Mutating a minibinder against a bacterial PIN domain-containing protein

The target was a PIN domain-containing protein from bacteria.

Target sequence: MFPTQCDSRDAIARDRVKFKRVVFDTNVVLSALLFRSGSLAPLRRMWSSHACTPLVSAAMAEELLRALSYPKFRLNQHERDALLLEYLPHCEAVTVPSALPILPECRDANDRMVLALAVAANADALVTGDRDLLALDDRFVIPIIAPARFLKRS

Starting binder sequence: DEEEEEERLEELLEKAYEKILEALKEIFEESSEDPHGKRKRGFRLFRRFFREMIKVAREKGLDDEEEQREVVRFFLRRMVEFNEKLRKLQ

The two are predicted to dock like this:
């Protein structure tokens, strides 16, 4: 008899720590939402089934909104609303205080924003394809893992 | 309608949230459904809340990025409270 959910079988894997509360960077979220046949599309089912809870701050949600408005995606307003509906209602909102613990040095404000959310929320993991962020994994209190690795463990 | 046009977006969104809270209380009070089913209905109610917020913003004529950000900020502030209420369904 097989479980109906992929994540329940993965719960017995060698890494017993389940990533329940997870920060997904904006490009990961965009890829999952926009590319229905893409490698990240399974994240949509994980969010809607509550296999994990995506974490969001006001700054991260604003970035997502801005990215969905880029002309290259050719989304009308109803399409943008539908995509947001697949993501934001499943999120846990976190207020990021202005006085945060020491963050690793990073080159731009977008990377700082993602790290700040992960620390403020006490996230189980940060999922990103950004090489600069991934390079910080050995110096950050929260695991930073690539999307393919996250999906394999889930 | 000058008064309706001057009503602050936050006040309109608060009205929508209160309606959603009333619907959540009704789910809470049903005796015949297990907690898992109630939680699933609560998540659908939360999706309806987000949809209503977008509808309110459009009816007010809000179509720029700063106004959309206000809607998202309001949603995020209420998410913490709603998630807590939803977790208490047992």
């Amino acid at each position: 008899m097989f479980p109906t959910q992929c994540d329940s079988r993965d719960a017995i894997a060698r890494d017993r720590v389940k990533f329940k509360r997870v920060v997904f960077d904006t490009n990961v979220v965009l890829s999952a939402l926009l590319f229905r046949s893409g490698s990240l599309a399974p994240l949509r089912r994980m969010w809607s089934s509550h296999a994990c809870t995506p974490l969001v701050s006001a700054a991260m949600a604003e970035e997502l909104l801005r990215a969905l408005s880029y002309p290259k995606f050719r989304l009308n307003q109803h399409e943008r609303d539908a995509l947001l509906l697949e993501y934001l209602p499943h999120c846990e909102a976190v207020t990021v205080p202005s006085a945060l613990p020491i963050l690793p040095e990073c080159r731009d404000a977008n990377d700082r924003m993602v790290l700040a959310l992960a620390v403020a929320a006490n996230a189980d993991a940060l999922v990103t394809g950004d090489r600069d962020l991934l390079a910080l994994d050995d110096r950050f209190v929260i695991p930073i893992i690539a999307p393919a690795r996250f999906l394999k463990r889930s | 309608d000058e008064e309706e046009e001057e009503e602050r977006l936050e006040e309109l969104l608060e009205k929508a949230y209160e309606k959603i809270l009333e619907a959540l209380k009704e789910i809470f009070e049903e005796s015949s459904e297990d907690p898992h089913g109630k939680r699933k209905r609560g998540f659908r109610l939360f999706r309806r809340f987000f949809r209503e917020m977008i509808k309110v913003a459009r009816e007010k004529g809000l179509d720029d990025e700063e106004e959309q950000r206000e809607v998202v900020r309001f949603f995020l502030r209420r998410m913490v409270e709603f998630n807590e209420k939803l977790r208490k369904l047992q």

All structures and effects on binding described here were computed by prediction, and none was measured at the bench.

Round 1 tested p.Arg58Gln+p.Arg73Tyr on the starting binder, the initial baseline, and predicted affinity decreased. The pair removed positive charges from the binder's second and third helices. Neither the baseline nor the variant could be placed reliably on the target, so contacts offered no explanation, and the effects of the two mutations could not be separated.

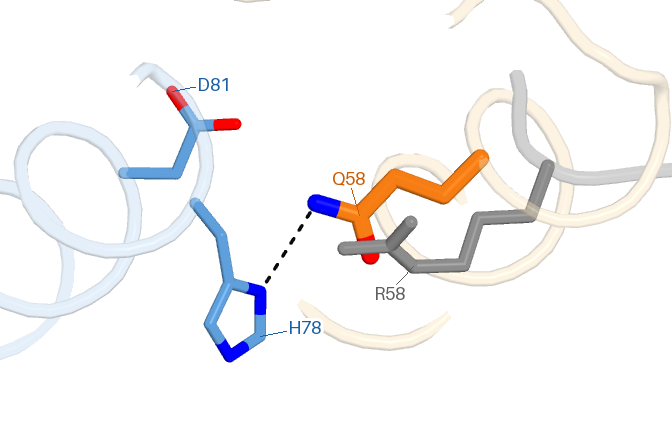
The p.Arg58Gln site near target His78 and Asp81, with the old binder laid onto the new pose; in close-ups the old side chain is gray, the new one orange and target residues blue. These views use one predicted model apiece and draw its polar contacts as dashes; the description keeps to bonds found in a majority of the models.

Round 2 introduced p.Asn83Ser, which lowered predicted affinity. Serine kept this third-helix position polar but shortened its reach. The binding mode remained uncertain, and the starting binder stayed as the baseline.

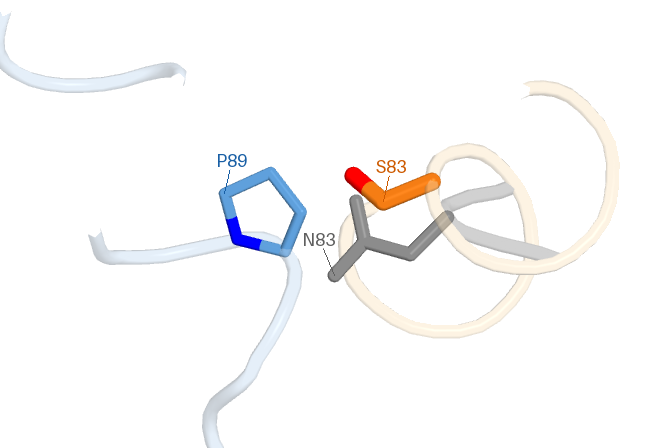
The p.Asn83Ser site near target Pro89, with the old binder laid onto the new pose.

In round 3, p.Asn83Glu also decreased predicted affinity. Glutamate is longer than asparagine, carries a negative charge and lacks the amide's hydrogen-bond donor. Without a dependable pose, none of these differences could be singled out.

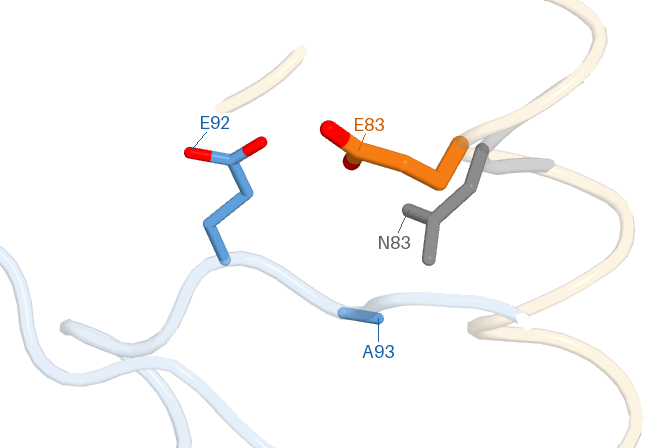
The p.Asn83Glu site near target Glu92 and Ala93, with the old binder laid onto the new pose.

Round 4 tried p.Ile54Val and left predicted affinity essentially unchanged. The mutation trimmed a methyl group from a second-helix side chain while keeping it branched and hydrophobic. Placement on the target was still unresolved, and isoleucine was retained.

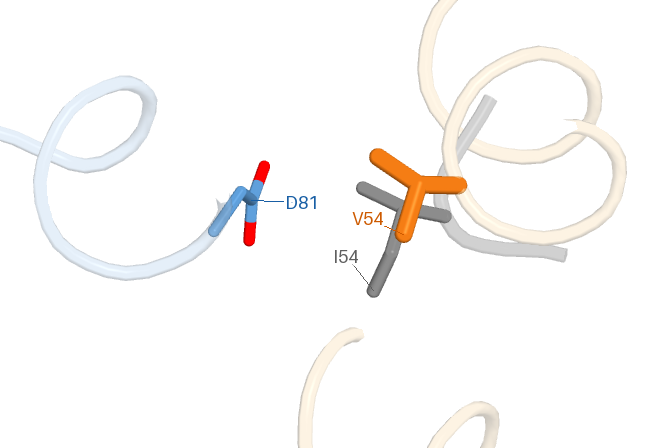
The p.Ile54Val site with target Asp81.

With p.Glu65Lys in round 5, predicted affinity fell. This reversed a charge in the binder's third helix, but neither version had a trustworthy pose from which to read a cause.

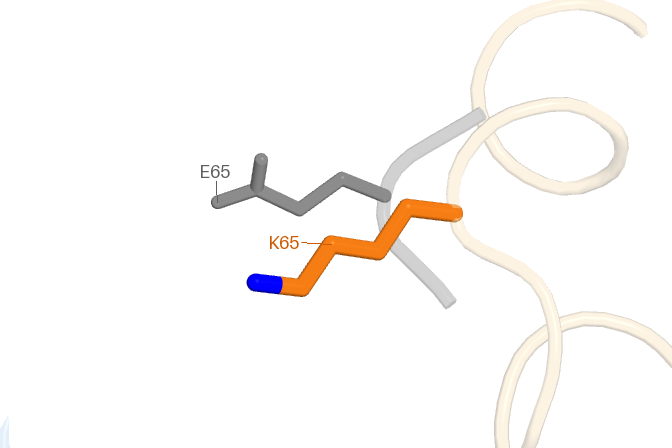
The p.Glu65Lys site, with the old binder laid onto the new pose and no target residue near enough to draw.

Round 6 tested p.Asn83Ile, and predicted affinity decreased. Again no reliable complex emerged. Small polar, acidic and hydrophobic replacements had now all fared worse than asparagine, suggesting that its amide mattered.

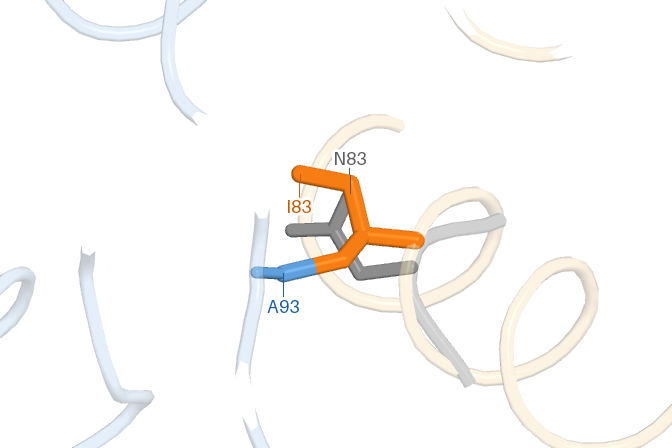
The p.Asn83Ile site near target Ala93, with the old binder laid onto the new pose.

Round 7 combined p.Phe43Lys+p.Arg69Lys, and predicted affinity increased. For the first time, the binder settled into a credible pose. Its Lys43, in the second helix, grazed target His50, while its Lys69, in the third, lightly touched target Leu65. Such faint contacts did not account for the gain, and neither mutation was tested alone. Both entered the new baseline.

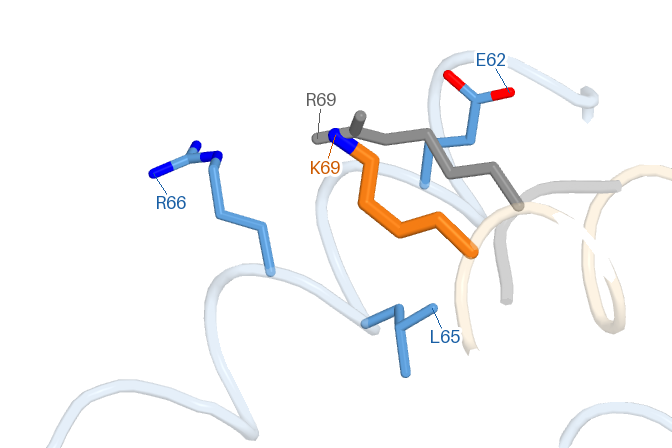
The p.Arg69Lys site with target Glu62, Leu65 and Arg66.

In round 8, p.Ile54Asn caused a large decrease in predicted affinity. Binder Ile54 had rested against Asp81 in a target helix, whereas the asparagine variant could no longer be placed with confidence. Since valine had been neutral, albeit in the unplaced starting binder, the position probably needed hydrophobic character more than an exact size. The baseline kept Ile54.

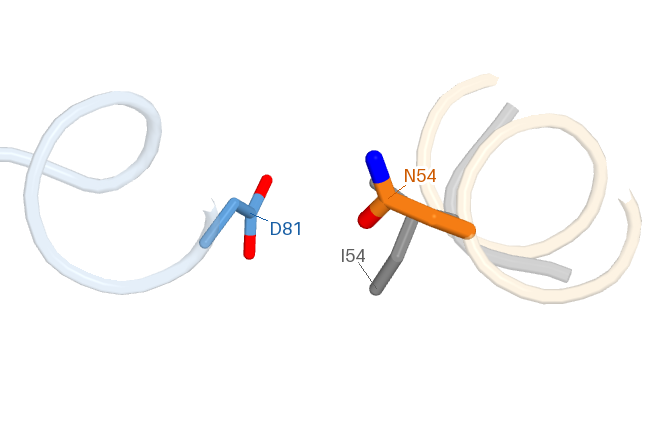
The p.Ile54Asn site with target Asp81, the variant laid onto the earlier design's pose.

Round 9 made p.Leu76Ile, and predicted affinity rose sharply. In the binder's third helix, Leu76 had packed against target Ala58, and isoleucine reached both Ala58 and Ala61. Binder Val72 also gained packing with target Ala61, and binder Val80 with target Val94, while binder Met79 lost its contact with target Pro89. Isoleucine branches closer to the backbone than leucine, a shape that may have fitted better against the small alanines of this target helix. The variant became the baseline.

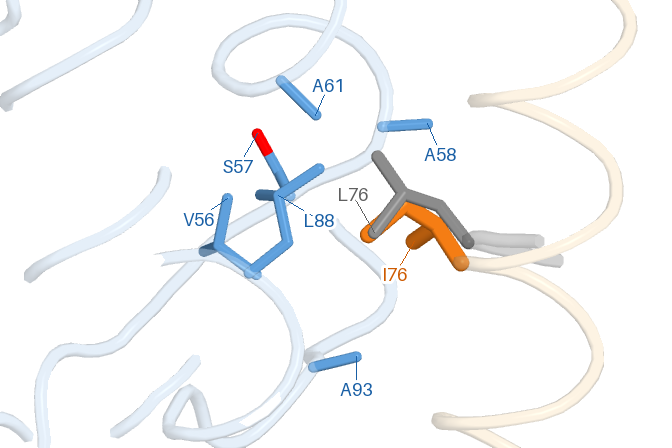
The p.Leu76Ile site with target Val56, Ser57, Ala58, Ala61, Leu88 and Ala93.

Round 10 tested p.Val80Ala, which increased predicted affinity. Binder Val80 had lain against Ala93 and Val94 in a target loop, and alanine kept only the Ala93 contact. Farther along the same helix, binder Gln68 began packing against target Gln77. The smaller side chain may have let the helix sit more comfortably, and alanine also favors helical structure more than valine does. The mutation was carried forward.

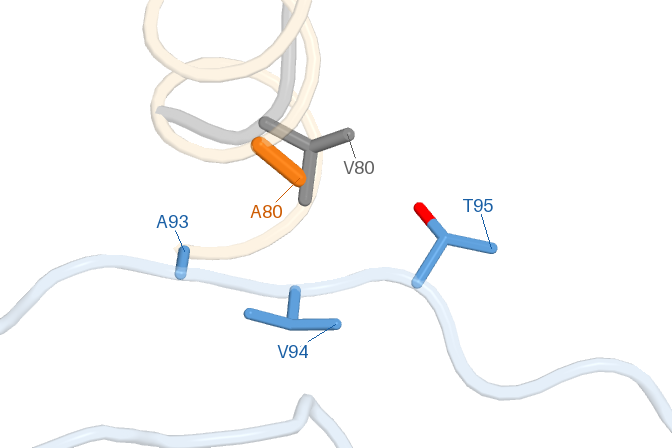
The p.Val80Ala site with target Ala93, Val94 and Thr95.

For p.Phe50Leu in round 11, predicted affinity dropped steeply. Phe50, in the binder's second helix, had covered target Leu84 and Leu85. Leucine kept Leu85 and reached target Leu88 and Pro89 but gave up Leu84, and binder Asn83 stopped packing against target Glu92. The new contacts apparently could not replace a broad aromatic ring lying on this hydrophobic patch. Phenylalanine stayed.

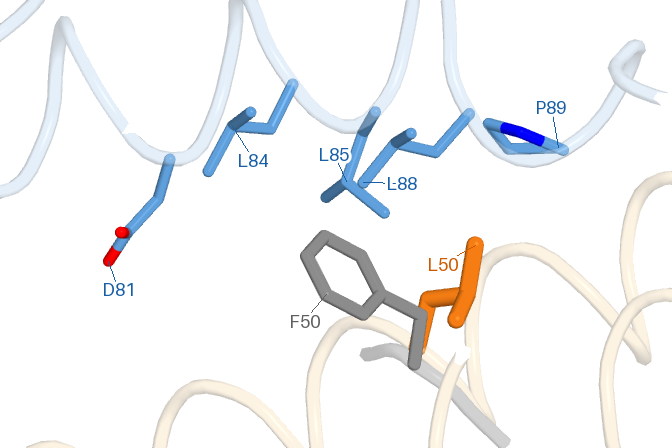
The p.Phe50Leu site with target Asp81, Leu84, Leu85, Leu88 and Pro89.

Round 12 tried p.Phe50Tyr, with little change in predicted affinity. Tyrosine preserved the packing on target Leu84 and Leu85, supporting the inference that the ring was the useful feature. Binder Gln68 gained a hydrogen bond to target Arg80, but this brought no clear benefit, and the baseline was unchanged.

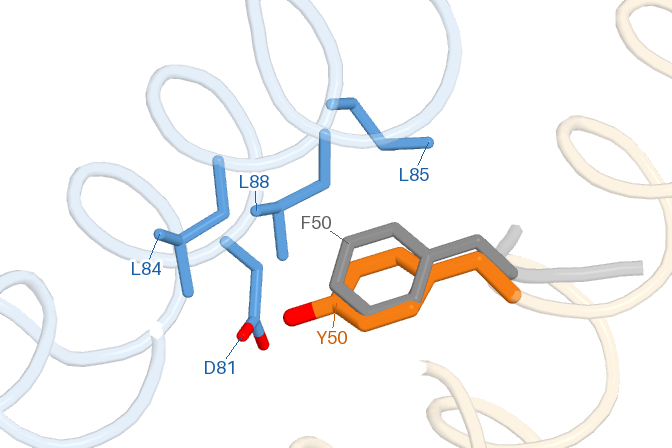
The p.Phe50Tyr site with target Asp81, Leu84, Leu85 and Leu88.

Round 13 paired p.Arg51Ala+p.Glu65Val, and predicted affinity decreased. Binder position 51, in the second helix, only brushed target Leu85 as either arginine or alanine. Binder Glu65 had made no consistent contact, and valine just skimmed target Leu65 and Ser69. Elsewhere, binder Leu62 gained a backbone hydrogen bond to target Gln77, while binder Asn83 lost its packing on target Glu92. That loss might have contributed, but the pair alone could not show which mutation was responsible. Neither was kept.

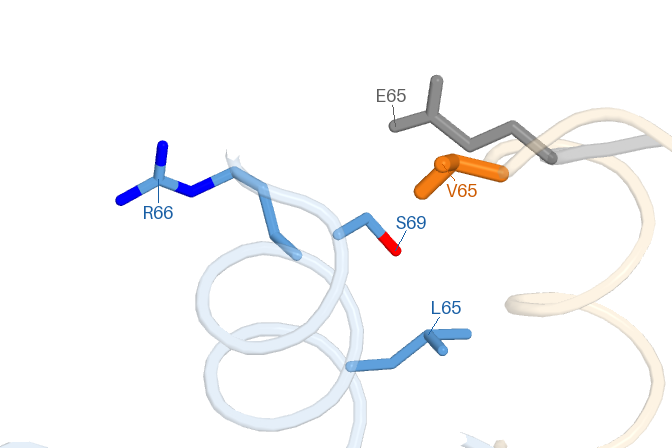
The p.Glu65Val site in the double mutant, with target Leu65, Arg66 and Ser69.

In round 14, p.Glu65Val by itself reduced predicted affinity, so the preceding decrease need not have involved binder position 51. Valine again made only glancing contact with target Leu65 and Ser69, which did not explain the result. Both lysine and valine had removed a negative charge here, so glutamate may have helped through longer-range electrostatics or by stabilizing the binder's own fold. It remained in the baseline.

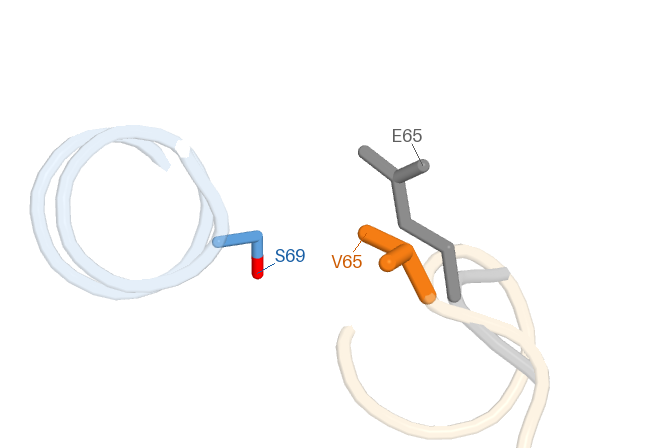
The p.Glu65Val site in the single mutant, with target Ser69.

Round 15 introduced p.Asn83Ala, and predicted affinity decreased greatly. Binder Asn83 had packed against target Glu92 and hydrogen-bonded to the backbone of target Ala93, whereas alanine held no stable contact. Binder Gln68, Arg73 and Met79 also lost their packing on target Gln77, Glu62 and Ala93, respectively. New contacts from binder Arg39 to target His50 and from binder Phe46 to target Pro89 did not compensate. The asparagine seemed to anchor the third helix to the target loop, with a reach and hydrogen-bonding geometry that serine, glutamate and isoleucine presumably also lacked.

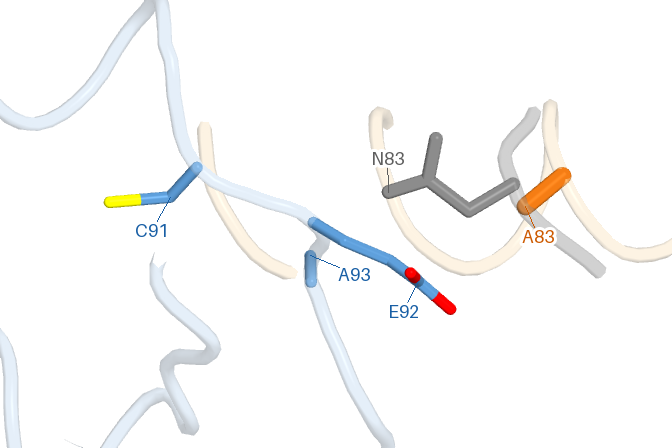
The p.Asn83Ala site with target Cys91, Glu92 and Ala93.

The best design overall was the round 10 baseline, p.Phe43Lys+p.Arg69Lys+p.Leu76Ile+p.Val80Ala. It had a confidently modelled interface and far higher predicted affinity than the starting binder.

Final binder sequence: DEEEEEERLEELLEKAYEKILEALKEIFEESSEDPHGKRKRGKRLFRRFFREMIKVAREKGLDDEEEQKEVVRFFIRRMAEFNEKLRKLQ

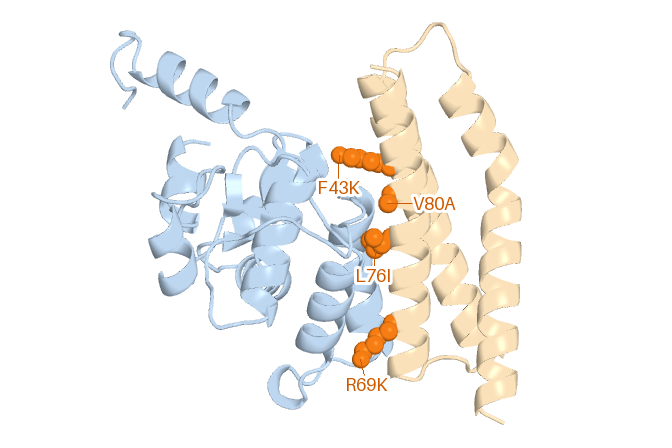
The whole final complex, with the target pale blue, the binder pale orange and side chains that differ from the start shown as orange spheres.

Against this target, the predictions favored hydrophobic packing from two binder helices, supported by specific polar contacts. On the second helix, they favored an aromatic ring at position 50, phenylalanine or tyrosine, over target Leu84 and Leu85, and a branched hydrophobic residue at 54 against target Asp81. On the third, they favored isoleucine at 76 against target Ser57, Ala58 and Ala61, a small alanine at 80 against target Ala93, and asparagine at 83 bonding to that residue's backbone.

The final model also had salt bridges from binder Arg58 to target Asp81 and from binder Arg73 to target Glu62, consistent with the decrease when both arginines were replaced. Binder Arg47, Val72, Phe75 and Met79 added packing but were never varied. The two lysines were supported only as a pair, and binder Lys69 sat near the like-charged target Arg66. The changes to avoid, according to the predictions, were leucine at binder position 50, polar asparagine at 54, lysine or valine in place of Glu65, and any of the tested replacements for Asn83.